The starting design was a 92-residue helical minibinder that rested its second and third helices against a bacterial DUF4258 domain-containing protein.

Target sequence: MFEVIDFSVHLLLKIEILKSHDINISKEIIEDIVRFPDKIEMGYKGRQIAQKGFDETHVLRVIYETKPEKILVITVYPGRRSRYEKD

Starting design: NLANETREIIRETRGVAKELRKLDPEIANEAEAELEAIGDGVDDMEEGAEEALASGNGAAQLASALPWLRPHKIDAISLKTYLKTEIIIKNQ

Folding the sequences together gives this model.
């Protein structure tokens, strides 16, 4: 039931780049989104997108692949709630 | 503008990913997913900026979006550099 969550090499670099711009998106935040999303969408070529509210105006979107033995997180990016939470 | 500059880097990086696919298709697949995400993020911020200009609350909306726009460009450049480095390593 509980999957191993791994991070792509470039995502680890991205986390440090974002930190240098005062955007603190930690591995722990990303793992929480993957484990407890507000919703999951199907993305490009069978990838999944876990989405969760980040602040009053934005969500975070986490793109991942499900592999036989792990979840591989590929990237994270923000989106406006008005665009991604439409009914 | 910055959004169009980022889109050009995305196109260039897709070309690098196509080259890398011959050497490491899994990294190329990851890169293409990242490039789709960067493009979607740029589109979202561009829409947000257009909506902010149309509304009286535009300054606040622009301020919330601006921290991510330049990092999207830097992310695209970082990904391009990363893929080029992988090609060099894998051709050794």
């Amino acid at each position: 039931m509980f999957e191993v969550i791994d991070f792509s090499v470039h995502l680890l670099l991205k986390i440090e780049i974002l930190k240098s711009h005062d955007i603190n998106i930690s591995k722990e935040i990303i793992e929480d989104i993957v484990r407890f999303p507000d919703k999951i969408e199907m993305g490009y070529k069978g990838r999944q997108i876990a989405q969760k509210g980040f602040d009053e105006t934005h969500v975070l979107r986490v793109i991942y692949e499900t592999k036989p033995e792990k979840i591989l997180v590929i990237t994270v990016y923000p989106g406006r709630r008005s665009r991604y939470e439409k009914d | 503008n910055l959004a169009n500059e980022t889109r050009e880097i995305i196109r260039e990086t897709r070309g690098v990913a196509k080259e890398l696919r011959k050497l490491d298709p899994e990294i190329a697949n990851e890169a293409e997913a990242e490039l789709e995400a960067i493009g979607d993020g740029v589109d979202d911020m561009e829409e947000g900026a257009e909506e902010a200009l149309a509304s009286g609350n535009g300054a606040a909306q622009l301020a919330s979006a601006l921290p991510w726009l330049r990092p999207h460009k830097i992310d695209a450049i970082s990904l391009k550099t990363y893929l080029k480095t992988e090609i060099i390593i894998k051709n050794q």

All structures and binding outcomes here were predictions drawn from modelled interfaces, not measurements. Binder helix 2 ran along the strand bearing target I74 and Y77, presenting its acidic D40, D44, E47 and E51 to target R80 and R83. Helix 3 lay against the helix bearing target H10, K14 and H21, while helix 1 stood largely clear. Each mutant was built on and compared with the template, the best design up to that point.

## Mutant 1: E34P and D44F

Both substitutions lay in binder helix 2. E34 had hydrogen-bonded to target H10 and touched T75, while D44 had formed a salt bridge and hydrogen bonds with target R80. With both included, the binder was predicted to fall far short of the template. No reliable complex emerged. A distorted helix and lost charge pairing were both plausible causes, which this mutant could not separate.

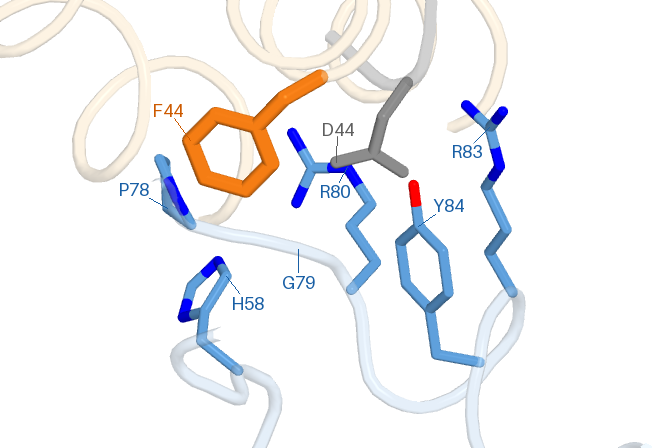
D44F near target P78, R80, R83 and Y84, with the old side chain gray, the new one orange and target residues blue. Here and below, any dashes link polar atoms that lie close in one sampled model; the discussion ignores those that don't recur across predictions.

## Mutant 2: D75Y

Tyrosine replaced binder D75 in helix 3, the salt-bridge partner of target K14. Incorporating D75Y reduced predicted affinity. The tyrosine lay against target H10, K14 and I17 and hydrogen-bonded to the H10 backbone, but the broader contact apparently did not make up for the lost negative charge.

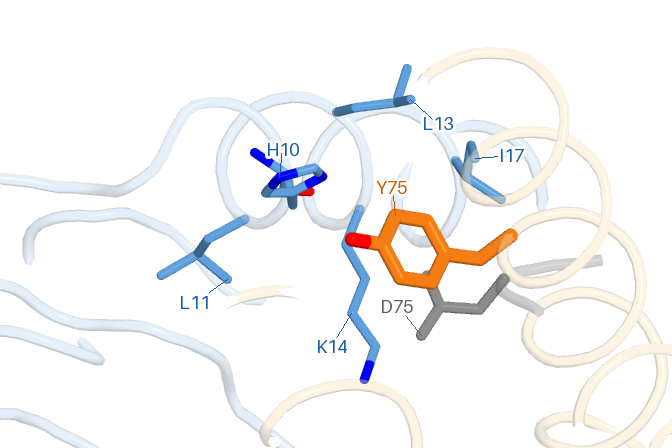
D75Y beside target H10, K14 and I17.

## Mutant 3: E34P

E34P alone removed the binder glutamate that had contacted target H10 and T75. The mutant was expected to bind less tightly. Proline touched target H10 and I74, but binder positions 34, 78 and 79 all lost their hydrogen bonds to that histidine. Lacking a backbone amide hydrogen, proline may have disturbed helix 2 and the seating of its neighbour.

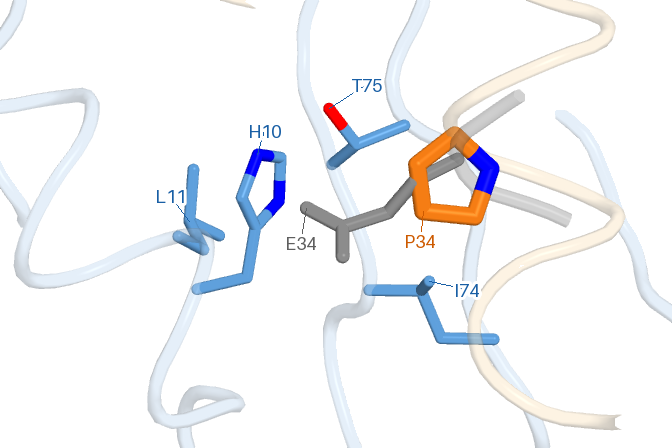
E34P beside target H10, I74 and T75.

## Mutant 4: D40G

Binder D40 in helix 2, here changed to glycine, had packed against and hydrogen-bonded to target Y77 and Y84 and paired with target R83. The prediction flagged a possible affinity loss. Glycine made only a backbone hydrogen bond to target R83. Lost packing and the poor helix propensity of glycine were both plausible contributors.

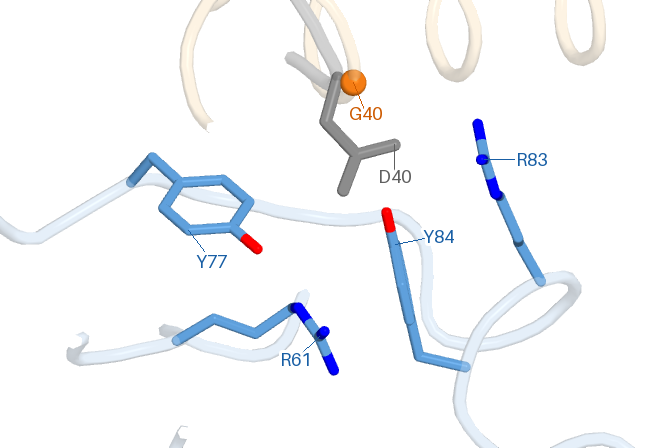
D40G near target Y77, R83 and Y84.

## Mutant 5: E36I and L79T

Binder E36 in helix 2 had only grazed target Y44, and L79 in helix 3 had rested on target H10. Modelled against the target, the double mutant was a regression from the template. Isoleucine packed against target Y44, while threonine traded packing on target H10 for an extra hydrogen bond. That trade, or placing two β-branched residues in helices, may have been costly.

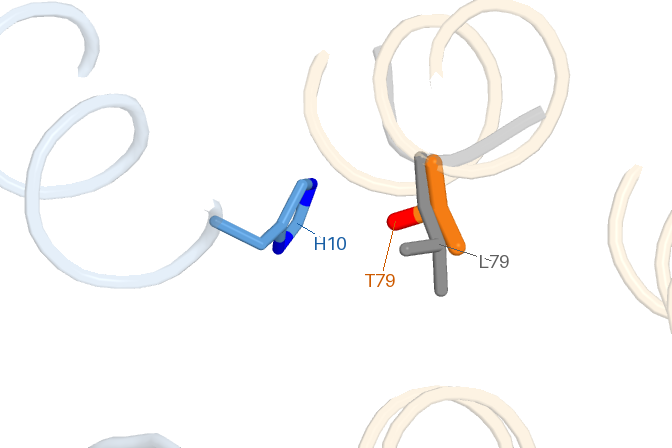
L79T beside target H10.

## Mutant 6: A33Q

Glutamine replaced binder A33, which had sat in helix 2 against target R47 and I74. In the computed complex, A33Q was essentially affinity-neutral. Glutamine kept the same partners, suggesting room for a longer side chain but little reward for one.

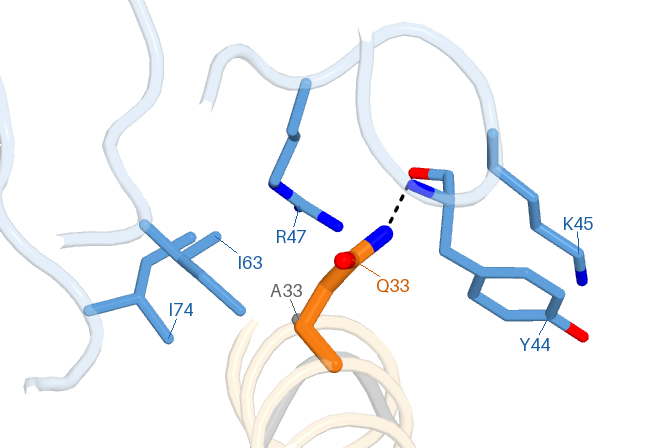
A33Q near target Y44, R47 and I74.

## Mutant 7: E30Q

E30Q neutralised a binder glutamate in helix 2 that had leaned on target I74. With it included, the binder was predicted to outbind the template. Glutamine kept that contact, and the few packing shifts elsewhere offered no clear explanation. A neutral amide may be easier to shield from water beside a hydrophobic residue. This mutant became the template.

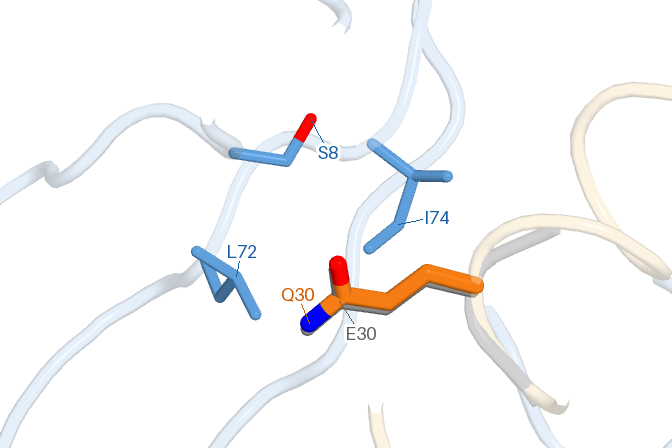
E30Q near target S8, L72 and I74.

## Mutant 8: R11K

Lysine replaced binder R11, a helix 1 residue without a persistent target contact. Incorporating R11K left predicted affinity about the same. Lysine also stayed clear of the target, consistent with a conservative change outside the interface.

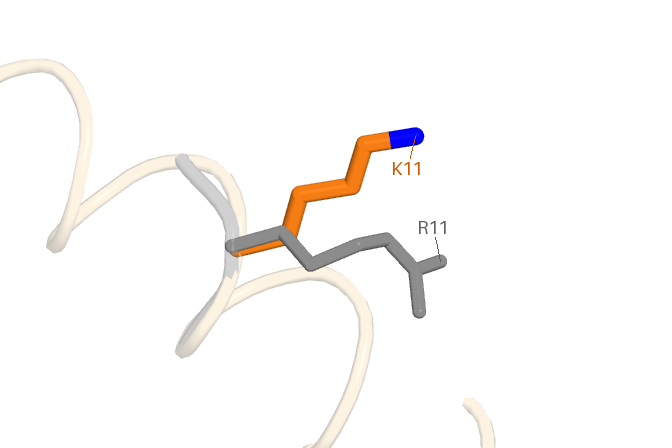
R11K, with no target residue near enough to draw.

## Mutant 9: D44V

D44V removed the binder aspartate that had engaged both the side chain and backbone of target R80 and touched target R83 and Y84. The mutant was expected to bind far less tightly, and no dependable binding mode was found. Valine offers neither charge nor side-chain hydrogen bonds. Together with the mutant carrying D44F, this suggested that D44 anchored the interface.

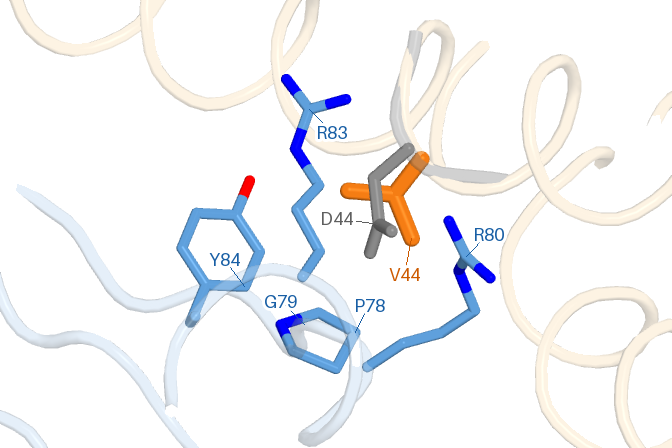
D44V laid onto the template's pose, near target R80, R83 and Y84.

## Mutant 10: E47W and W68F

Binder E47 in helix 2 had formed salt bridges with target R80 and R83, and W68 in helix 3 had covered target I23, I25 and P78. Modelling flagged the pair as a possible affinity loss. W47 touched both arginines without pairing their charges, and F68 met target I23, H58 and P78. Binder D44 also lost its salt bridge to target R80, gaining one to R83. Either the altered charge network or the smaller ring could have been responsible.

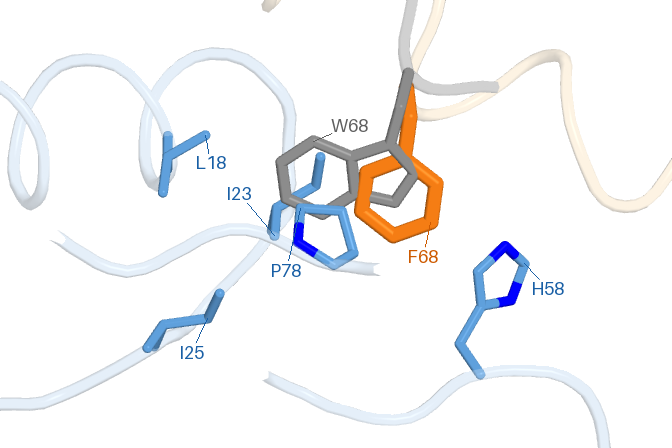
W68F near target I23, I25, H58 and P78.

## Mutant 11: G15E and M45Y

Binder G15 in helix 1 had no lasting target contact, and M45 in helix 2 had merely brushed target H58. Predicted binding showed no real change from the template. Neither new side chain engaged the target consistently, which probably explained the result.

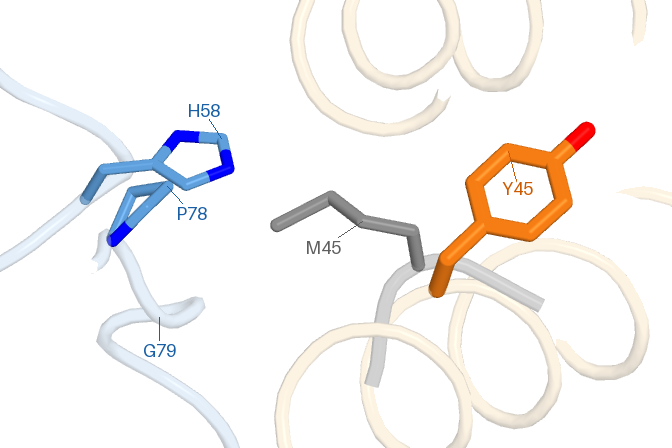
M45Y near target H58, P78 and G79.

## Mutant 12: P71I

Isoleucine replaced binder P71 in helix 3, which had touched target I23. In the modelled complex, P71I was affinity-enhancing. Isoleucine reached both target H21 and I23, probably improving hydrophobic coverage, and removing proline may also have steadied the helix. P71I joined E30Q in the template.

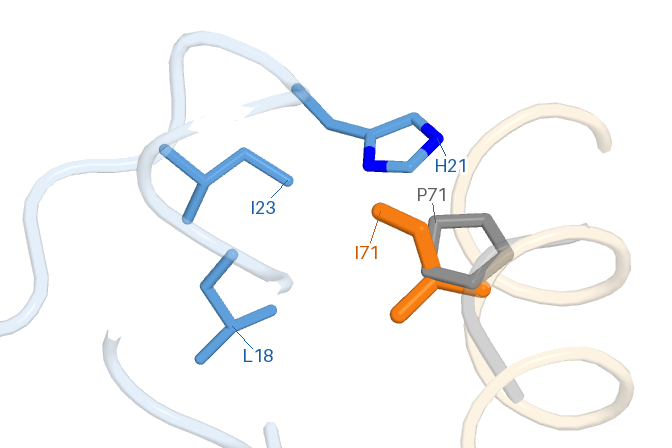
P71I beside target L18, H21 and I23.

## Mutant 13: I71F

Binder I71, lying against target H21 and I23, was changed to phenylalanine. With I71F included, the binder was predicted to underperform the template. The ring left target H21 and contacted target K14, L18, I23, I25, Y77 and P78. Binder W68 shifted partners, and binder E47 lost its salt bridge to target R83. The added bulk seemed to disturb the surrounding interface.

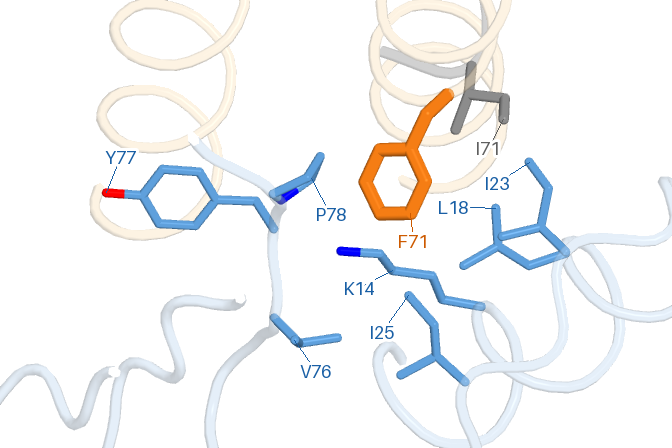
I71F among target K14, L18, I23, Y77 and P78.

## Mutant 14: S55E

Glutamate replaced binder S55, a helix 2 residue with no stable target partner. Incorporating S55E did not appreciably alter computed affinity. Glutamate found no partner either, so its charge was probably too remote to matter.

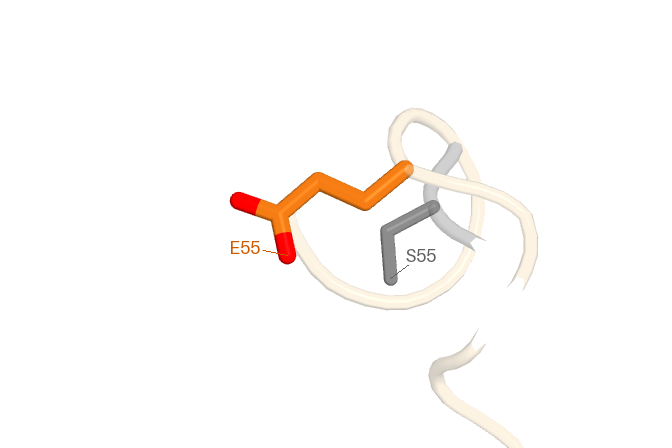
S55E, with no target residue within drawing range.

## Mutant 15: E34T and P67F

Binder E34 had hydrogen-bonded to target H10 and touched target I74 and T75, whereas P67 in helix 3 had no sustained contact. With both substitutions, the binder was expected to bind more tightly. Threonine only skimmed the former partners, but phenylalanine settled against target H21 and I23. Binder Q30 also reached target L72, and binder S64 hydrogen-bonded to target H58. New aromatic packing and removal of a helical proline were plausible reasons, although neither substitution was tested alone. Both were carried into the template.

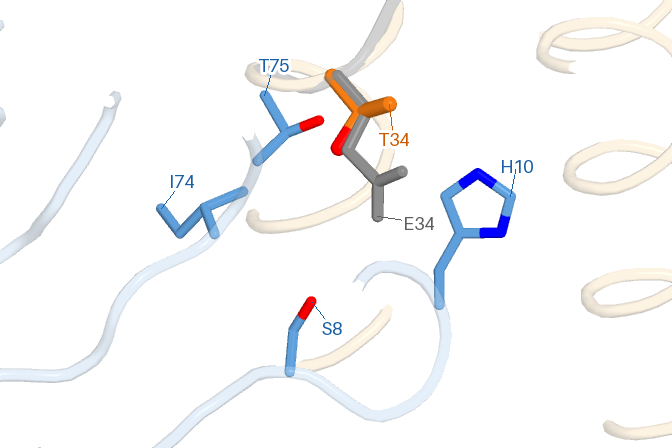
E34T near target H10, I74 and T75.

## Mutant 16: N29Y

Tyrosine replaced binder N29 in helix 2, which had made only marginal contact with target R47. The prediction flagged N29Y as possibly neutral for affinity. Tyrosine both packed against and hydrogen-bonded to that arginine, and the contacts did not explain why this brought no benefit.

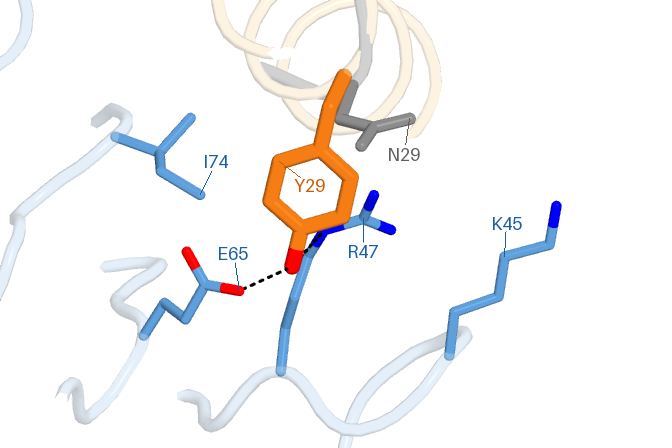
N29Y near target K45, R47 and E65.

## Mutant 17: E26T and D40A

In helix 2, binder E26 had paired with target K67 while lying near the like-charged target E65, and binder D40 had made polar contacts with target Y77, Y84 and R83. Modelled binding was about level with the template. Threonine left the interface, perhaps shedding attraction and repulsion alike, and alanine kept only the packing on target Y77. The contrast with D40G suggested that packing or helix stability mattered more than charge at position 40, though E26T could have masked a loss.

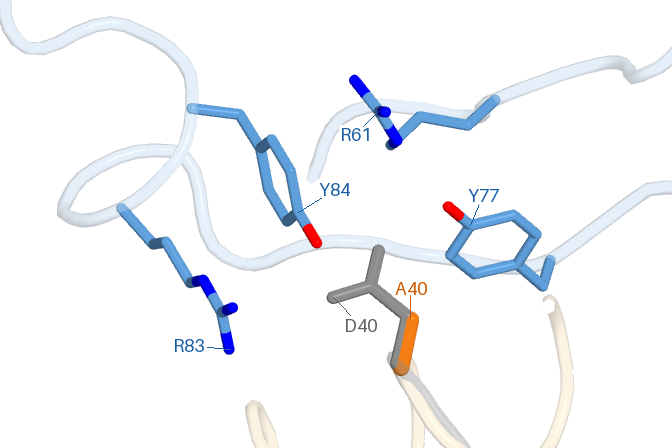
D40A near target Y77, R83 and Y84.

## Mutant 18: A37N and S78D

Binder A37 in helix 2 had nestled against target Y77, and S78 in helix 3 had lightly touched target H10, L13 and I17. In the computed complex, the pair was affinity-reducing. Asparagine added a hydrogen bond to target Y77 and contact with target I63, while aspartate met target I17. Binder D40 and F67 lost packing on target Y77 and H21, respectively. Pressing polar groups against isoleucines may have been unfavourable at either site.

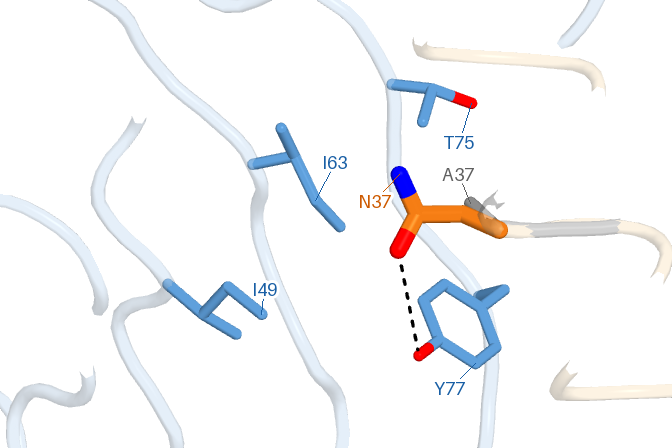
A37N near target I49, I63, T75 and Y77.

## Final design and interface preferences

The best design was mutant 15, which carried E30Q, E34T, P67F and P71I. It was predicted to bind far better than the starting design, through a confidently modelled interface.

Final sequence: NLANETREIIRETRGVAKELRKLDPEIANQAEATLEAIGDGVDDMEEGAEEALASGNGAAQLASALFWLRIHKIDAISLKTYLKTEIIIKNQ

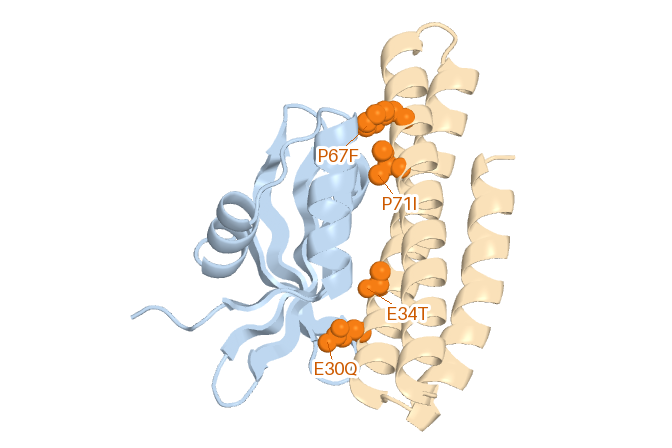
The final complex, with the target pale blue, the binder pale orange and side chains differing from the start as orange spheres.

On binder helix 2, the predictions favoured an acidic cluster facing target R80 and R83, centred on D44 and supported by E47 and E51. Along the target strand, they favoured neutral glutamine at binder position 30 and side chains at 37 and 40 that could rest on target Y77. On helix 3, they favoured a hydrophobic patch of F67, W68 and I71 over target L18, H21, I23 and P78. Binder D75 supplied the countercharge to target K14, while binder L79 and Y82 covered target H10.

The predictions argued most strongly against hydrophobic replacement of binder D44, and also against proline at 34, glycine at 40, phenylalanine at 71 and tyrosine at 75. E36I with L79T, E47W with W68F, and A37N with S78D were disfavoured as pairs. Substitutions away from the interface made little predicted difference, and extra contacts were not rewarded when they came at the expense of existing salt bridges.